Interviewer: The target is the ribosomal silencing factor RsfS from unclassified Elusimicrobiota.

Target sequence: MRAGPSFFRKAAVAAARGASAKKADGILVFDLTRSQGSVADYVCVMSGNSSVHLRALREAVEEELDRLELSPVHRDGMGSARWSVLDYGGLMVHILRDEDRDFYSLERLWGDARTVSWKAPRKTGRAGKK

Starting antibody Fv, with heavy (H:) and light (L:) chains each numbered sequentially: VH: EVQLVESGGGVVQPGGSLRLSCAASGFTFSSYNMHWVRQAPGKGLEWVSVILYKSGKTYYADSVKGRFSISRDDSKNSLYLQMNSLRTEDTALYYCAKQEPLPSSSSHLQSVGLDVWGQGTTVTVSS VL: QSVLTQPPSASGTPGQRVTISCSGSSSLMGGNPVNWYQQLPGTAPKLLIYSDTDRPSGVPDRFSGSKSGTSASLAISGLQSEDEADYYCAAVDSSHRFVFGGGTKLTVL

The two are predicted to dock like this:
């Protein structure tokens, strides 16, 4: 029995937050732990507007996951300038151009899965001002 | 049952115009990218155009760009192809086709394919 | 516009294995999955293979696909008379245009 999916959930959240710091478009994390036949526990999808932007997103994700001592099991893409897939076993990260995301309708593949909230809570609130 | 039925084909002179229609049924039309593909008599398949359901963006083959206009009306489950400045080389059977995102067991990249096709409508451009 | 090249014809006898090749540029084939379509005489095309190797539901496992570099191949084992058809490889280029091969007419002798 796994210690639960919590490790790869944390990895997905870390990847999403790293990508958000680099202004990724439309970051979604899909929870596949209840999906029959899935090999990954989570899928993280994000997009960007240029090859330079996509590289920055990929590097940010890899840096965050390296801090969790995760290296990709496999890398795949239609070309690093358009679409990268980082396979961490329990987590798969898709980083693609906004145009390819629109055309391929990637989210439809996981339309029945729940999404994971990944944004950090605010650290400062109104209570802290008083 | 998923079906696509093309109509509006006919005989037209070079320089003329024609509007093709494709009636869709059996699926949520508004959630799918839709294509036109043509086949000249005795020839192979030639992709013509796509319209995306999310953004409404359109893409065209170089051979028809500037002359053809793809559109859709989701309230009528219908796809259209407005063909202007027709040429004899536009003579073909015109198919309507549905794009399907296709999960892969052996590749991490998403594939798409044209999983449902109509029977086509014939366009003949001749003097 | 990108090109996918197929032999114009292929043939075999019932029970044999036949392969149909498809080649293209590295920019088209090296980064993009290849699909195959079957067109029986007088009918619309049917999706036969997708993502280089996968079969849609209802396609017999005697149809198989492969891809290496800039070359893809459709194999039909246990050839049957109803396999007589035109076969097209296809890919989507980086500008979101579908590219079809010229087609291969398969004759079952």
């Amino acid at each position: 029995m796994r210690a639960g999916p919590s490790f790869f959930r944390k990895a997905a959240v870390a990847a999403a937050r790293g990508a958000s710091a680099k202004k990724a478009d439309g970051i979604l994390v899909f929870d596949l732990t209840r999906s029959q036949g899935s090999v990954a526990d989570y899928v993280c999808v994000m997009s960007g507007n240029s090859s330079v932007h996509l590289r920055a997103l990929r590097e940010a994700v890899e840096e965050e996951l390296d801090r969790l001592e995760l290296s990709p099991v496999h890398r795949d893409g239609m070309g690093s300038a358009r679409w990268s897939v980082l396979d961490y076993g329990g987590l798969m990260v898709h980083i693609l151009r906004d145009e390819d995301r629109d055309f391929y309708s990637l989210e439809r593949l996981w339309g029945d899965a729940r999404t994971v909230s990944w944004k950090a809570p605010r650290k400062t609130g109104r209570a802290g001002k008083k | 049952e998923v079906q696509l039925v093309e109509s509006g084909g006919g005989v037209v002179q070079p320089g003329g115009s024609l509007r093709l229609s494709c009636a869709a049924s059996g699926f949520t039309f508004s959630s799918y990218n839709m294509h036109w593909v043509r086949q000249a008599p005795g020839k192979g398949l030639e992709w013509v155009s796509v319209i995306l359901y999310k953004s409404g963006k359109t893409y065209y083959a170089d051979s028809v760009k500037g002359r053809f206009s793809i559109s859709r009306d989701d309230s009528k489950n219908s796809l259209y192809l407005q063909m202007n400045s027709l040429r004899t080389e536009d003579t073909a059977l015109y198919y309507c086709a549905k794009q399907e995102p296709l999960p892969s067991s052996s590749s991490h990249l998403q594939s798409v394919g044209l999983d449902v096709w109509g029977q086509g409508t014939t366009v003949t451009v001749s003097s | 516009q990108s090109v996918l090249t197929q032999p114009p014809s292929a043939s075999g006898t019932p029970g044999q294995r036949v392969t149909i090749s498809c080649s293209g540029s590295s920019s088209l084939m090296g980064g993009n999955p290849v699909n195959w379509y079957q067109q029986l005489p007088g009918t619309a095309p049917k999706l036969l293979i997708y993502s280089d190797t996968d079969r849609p539901s209802g396609v017999p496992d005697r149809f198989s696909g492969s891809k290496s570099g800039t070359s893809a191949s459709l194999a039909i084992s246990g050839l049957q008379s109803e396999d007589e058809a035109d076969y097209y490889c296809a890919a989507v280029d980086s500008s979101h245009r579908f590219v079809f091969g010229g087609g291969t007419k398969l004759t079952v002798l």

Designer: Every structure here, and every rise, fall or standstill in binding, is a computational estimate rather than a measurement.

Interviewer: H:K57 grazes the target's D102, while H:L109 rests on its D76, G77, M78 and W83. How do H:K57->N and H:L109->M affect the bound state?

Designer: Its predicted stability is about the same, so neither is kept. The asparagine hydrogen-bonds to D102, but the methionine only brushes D76. Gain and loss may cancel.

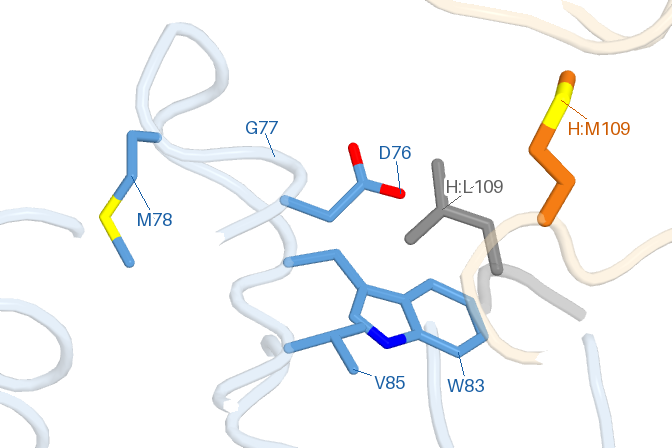
H:L109->M beside D76, G77, M78 and W83, with the old side chain gray, the new one orange and target residues blue. Each close-up shows one of several predicted models, with close polar atoms joined by dashes; the discussion ignores those that don't recur across predictions.

Interviewer: H:L52, in CDR-H2, lies against D102 and F103. Does H:L52->N make a better or worse binder?

Designer: A far worse one, by prediction. Asparagine bonds to the D102 backbone but loses the packing. A polar amide is probably a poor substitute for leucine beside the F103 ring.

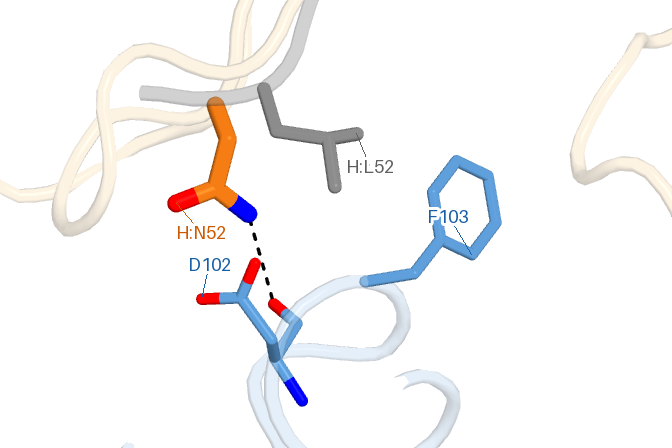
H:L52->N with target residues D102 and F103.

Interviewer: H:N33 hydrogen-bonds to the F103 backbone, and H:S55 to D102. What's the verdict on H:N33->S with H:S55->L?

Designer: Unfavorable: much weaker predicted binding. Neither new residue holds a steady contact, although H:H108 now meets R75. Serine may be too short, and leucine's side chain cannot hydrogen-bond, but I can't divide the blame.

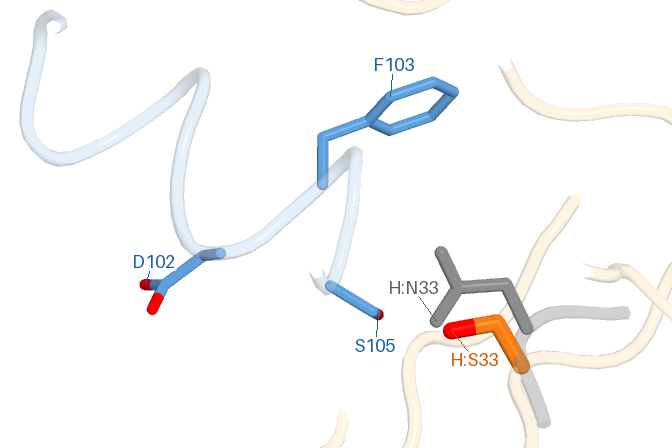
H:N33->S with D102, F103 and S105.

Interviewer: In CDR-H3, H:H108 barely reaches D76, and H:L109 covers the patch around W83. Would H:H108->P with H:L109->M be a gain or a loss?

Designer: Neither, in the model, so the start remains the running best. Proline settles against R75, V85 and M92, and methionine keeps D76, G77 and W83 but loses M78. The wider footprint brings no clear benefit.

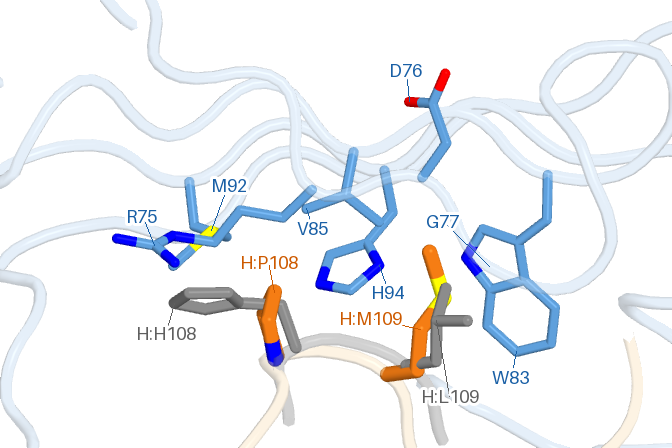
H:H108->P and H:L109->M with R75, D76, W83, V85 and M92.

Interviewer: The H:S31 backbone bonds to R108, and H:L52 sits on D102 and F103. Does H:S31->T with H:L52->A weaken binding?

Designer: Yes, it is predicted to. Threonine adds a hydrogen bond to R108, and the H:S55 backbone gains one to D102. But alanine only skims D102, and H:Y53 leaves S105. As with asparagine, losing leucine's packing is the likely cost.

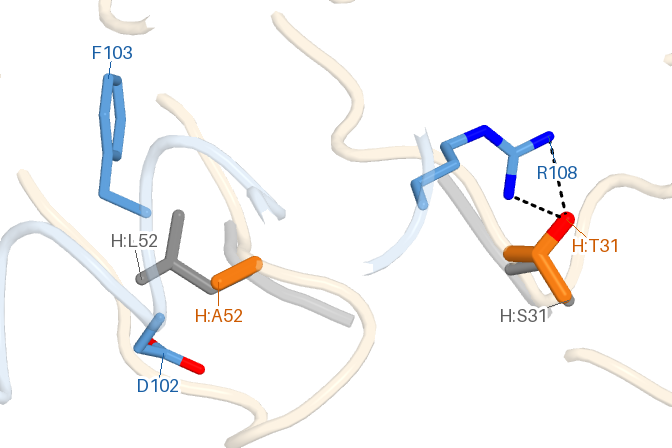
H:S31->T and H:L52->A with D102, F103 and R108.

Interviewer: H:S55 bonds to D102, and L:N32 grazes M78 and R82. How does the mutant with H:S55->F and L:N32->Q fare against the running best?

Designer: It is expected to fare worse. Phenylalanine forfeits the hydrogen bond, and glutamine adds only a faint touch on Y104. H:K54 gains packing on D102, while H:Y53 loses S105. I suspect the missing hydroxyl, though this pair doesn't isolate it.

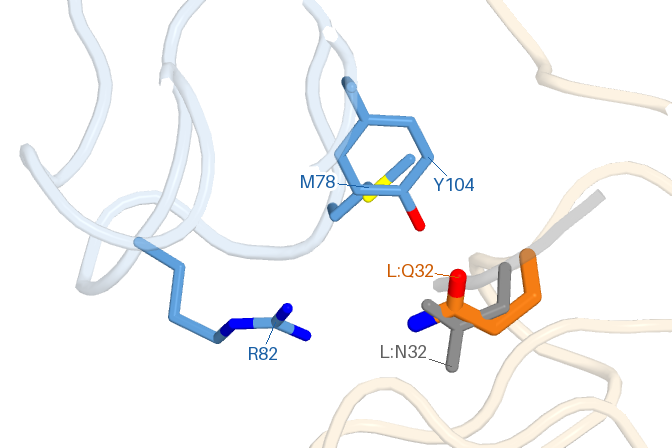
L:N32->Q with M78, R82 and Y104.

Interviewer: H:P101, in CDR-H3, leans on the target's helical R108 and L109. What does H:P101->V do to the bound state?

Designer: It stabilises the modelled complex, giving a new running best. Valine keeps only L109, but neighboring H:E100 forms a salt bridge with R108, and H:K54 packs against D102. Removing proline's constraint may let the loop bring the glutamate to the arginine.

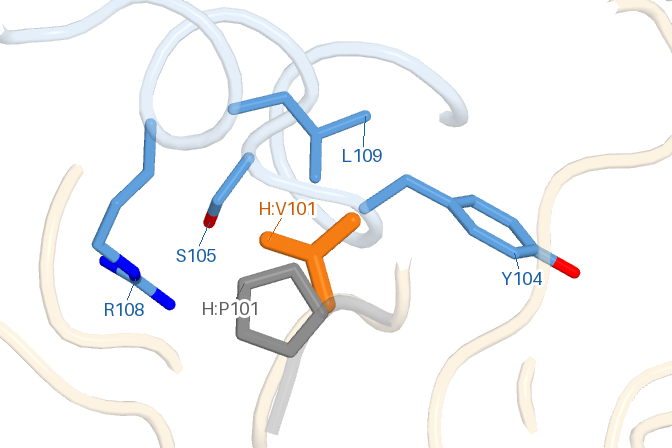
H:P101->V with Y104, S105, R108 and L109.

Interviewer: H:Y53 now rests on S105 and hydrogen-bonds to R108. Better or worse with H:Y53->I?

Designer: A worse binder, computationally. Isoleucine hardly reaches R108, and H:L52 and H:K54 lose their packing on D102, although H:V101 picks up L106. Tyrosine's long ring and hydroxyl probably help seat the whole loop.

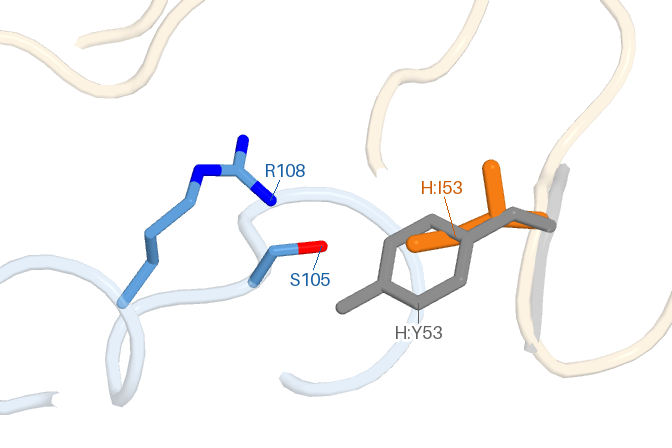
H:Y53->I with S105 and R108.

Interviewer: H:L109 now only brushes G77. L:H96, in CDR-L3, touches E99 and F103 and bonds to D100. Your verdict on H:L109->F with L:H96->F?

Designer: Indifferent: no real predicted change, so neither is kept. H:F109 covers G77 and W83, while L:F96 trades its hydrogen bond for packing across E99, D100, F103 and Y104. Nearby contacts reshuffle, with H:Q99 gaining F103 and H:V112 losing it, perhaps evening things out.

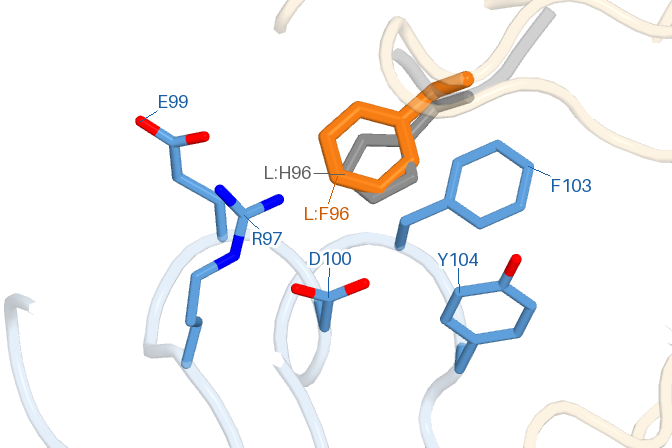
L:H96->F with E99, D100, F103 and Y104.

Interviewer: Next to the loosely engaged H:L109, H:Q110 contacts W83 and L106. Is H:L109->F with H:Q110->P a gain or a loss?

Designer: A predicted gain, and both join the running best. Phenylalanine spreads over D76, W83, S84 and V85, and proline sits against W83 and the target's L109. H:H108 also bonds to D87, and H:Q99 packs on F103. Proline may shape the loop so the ring lies along the target's strand, but neither change appears alone.

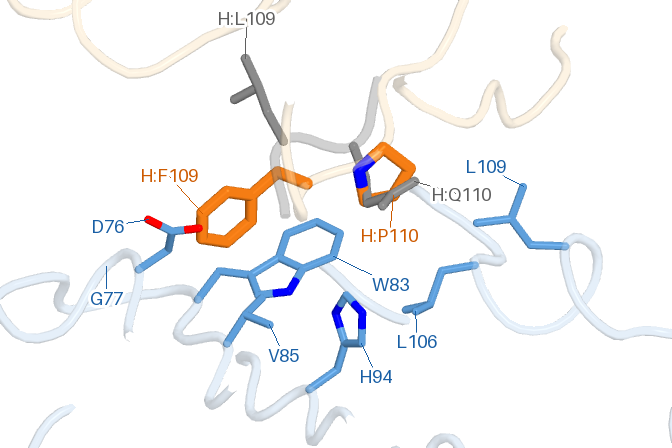
H:L109->F and H:Q110->P with target D76, W83, V85, L106 and L109.

Interviewer: H:S55 bonds to D102, and H:P103 rests on the target's L109. Does H:S55->T with H:P103->V weaken binding?

Designer: Yes, according to the prediction. Threonine keeps the bond and adds packing, but valine barely meets L109. H:Y53 also loses a hydrogen bond to S105, and H:Q99 its packing on F103. Either a shifted CDR-H3 or threonine's extra bulk could be responsible.

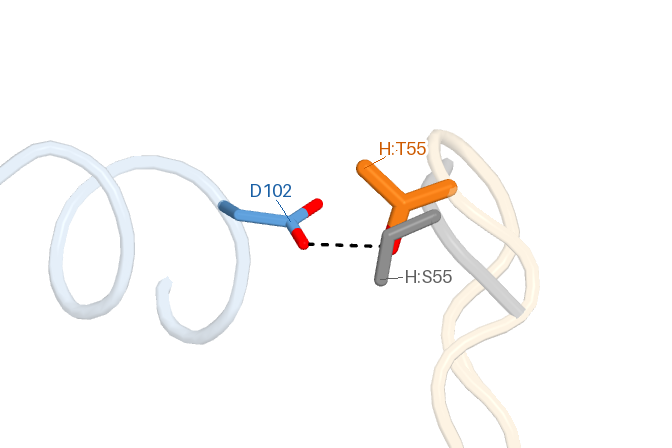
H:S55->T with D102.

Interviewer: H:H108 now touches H74, V85 and M92 and bonds to D76 and D87. L:H96 still bonds to D100, beside E99 and F103. How does H:H108->P with L:H96->F fare?

Designer: It fares better in the model and becomes the running best. Proline packs against R75, V85 and M92, and phenylalanine against E99, D100 and F103. H:F109 gains R75, and L:G31 makes a backbone-to-backbone hydrogen bond with M78. Nonpolar fit seems to outweigh the histidines' lost bonds. Each change appeared earlier in a neutral pair, so context probably matters.

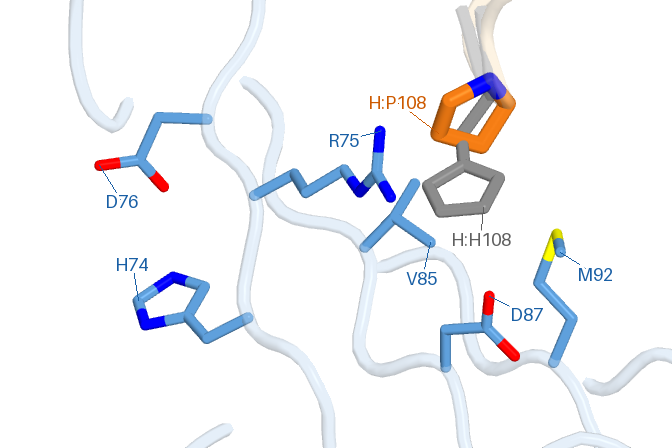
H:H108->P with H74, R75, D76, V85, D87 and M92.

Interviewer: H:K57 has only a glancing contact with D102. How would you characterise the impact of H:K57->R?

Designer: The computed bound state is essentially unaltered, so lysine stays. Arginine makes a salt bridge with D102, but at this apparently peripheral position it may be worth little more than the contacts with water it replaces.

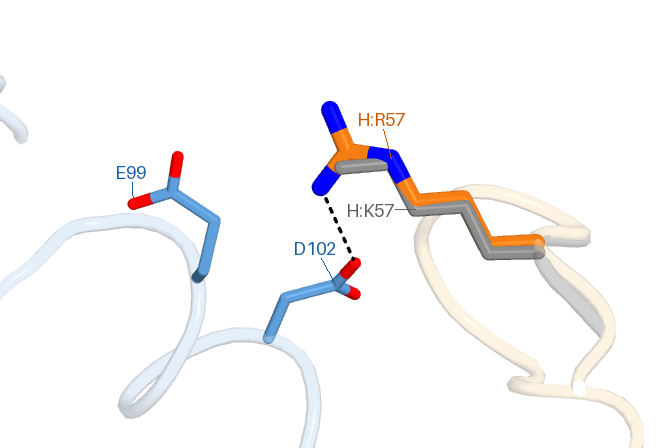
H:K57->R with E99 and D102.

Interviewer: H:P110 lies against the target's W83 and L109. Does H:P110->E give a better or worse binder?

Designer: A worse one is predicted. Glutamate keeps L109 but loses W83. It probably loosens the loop while placing a charge among hydrophobic side chains.

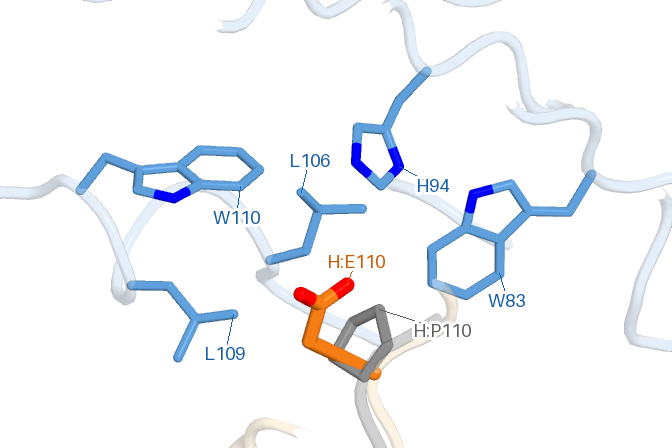
H:P110->E with target W83, L106, L109 and W110.

Interviewer: H:Q99 packs against F103 and bonds to its backbone. What's the verdict on H:Q99->M?

Designer: No real change in predicted binding, and glutamine stays. Methionine keeps the packing without the bond, suggesting that covering F103 is enough here.

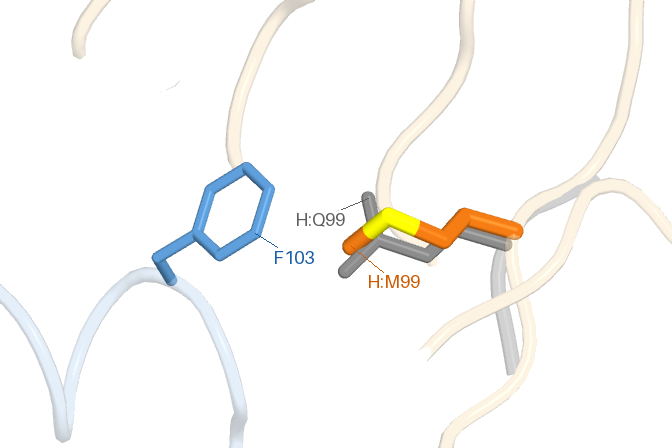
H:Q99->M with F103.

Interviewer: H:Y32, in CDR-H1, lies against R108. Would H:Y32->G be a gain or a loss?

Designer: Neither, in the model, and tyrosine stays. Glycine makes no steady contact, so the ring seems to contribute little, perhaps because other residues also hold R108.

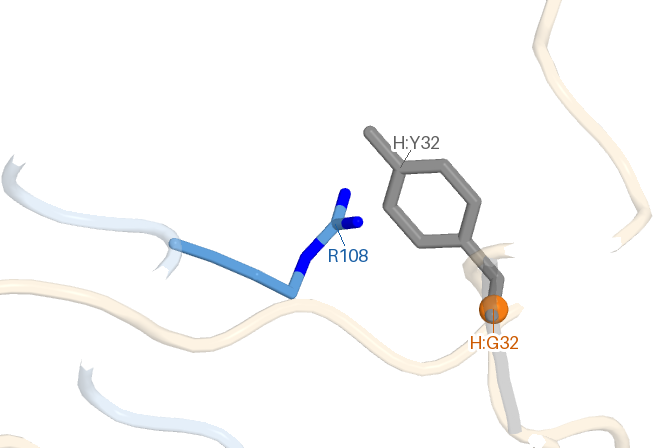
H:Y32->G with R108.

Interviewer: Which design comes out best overall?

Designer: The one carrying H:P101->V, H:H108->P, H:L109->F, H:Q110->P and L:H96->F. Its predicted binding is far better than the start's, and its interface is modelled with confidence.

Final sequence: VH: EVQLVESGGGVVQPGGSLRLSCAASGFTFSSYNMHWVRQAPGKGLEWVSVILYKSGKTYYADSVKGRFSISRDDSKNSLYLQMNSLRTEDTALYYCAKQEVLPSSSSPFPSVGLDVWGQGTTVTVSS VL: QSVLTQPPSASGTPGQRVTISCSGSSSLMGGNPVNWYQQLPGTAPKLLIYSDTDRPSGVPDRFSGSKSGTSASLAISGLQSEDEADYYCAAVDSSFRFVFGGGTKLTVL

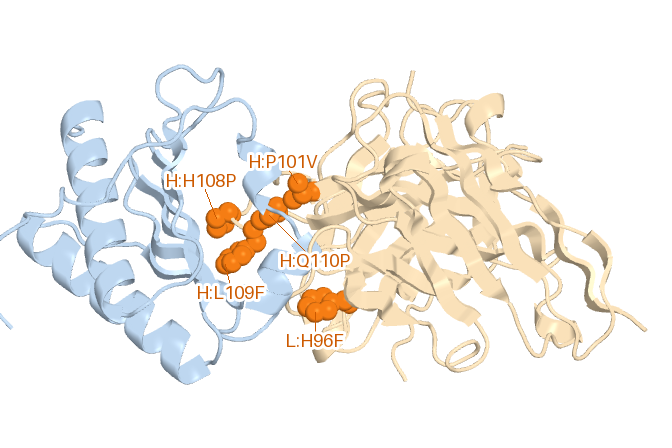
The whole final complex, with the target pale blue, the binder pale orange and side chains that differ from the start as orange spheres.

Interviewer: So what does this target want from a binder?

Designer: The predictions favor nonpolar cover for two patches. On the strands around R75, W83, V85 and M92, that means an aromatic H:F109 flanked by H:P108 and H:P110. Around the target's F103, it means H:L52, H:V112, L:V92 and L:F96. They also favor H:V101 on the target's L109, with H:E100 paired to R108, and retaining H:Y53, H:P103 and the small hydrogen-bonders H:N33 and H:S55, though those last three change only in pairs.

They disfavor a polar or tiny residue at H:52, isoleucine at H:53, bulky hydrophobics at H:55 and an acid at H:110. H:32, H:57 and H:99 look tolerant, and an extra hydrogen bond or salt bridge does not by itself promise stronger predicted binding.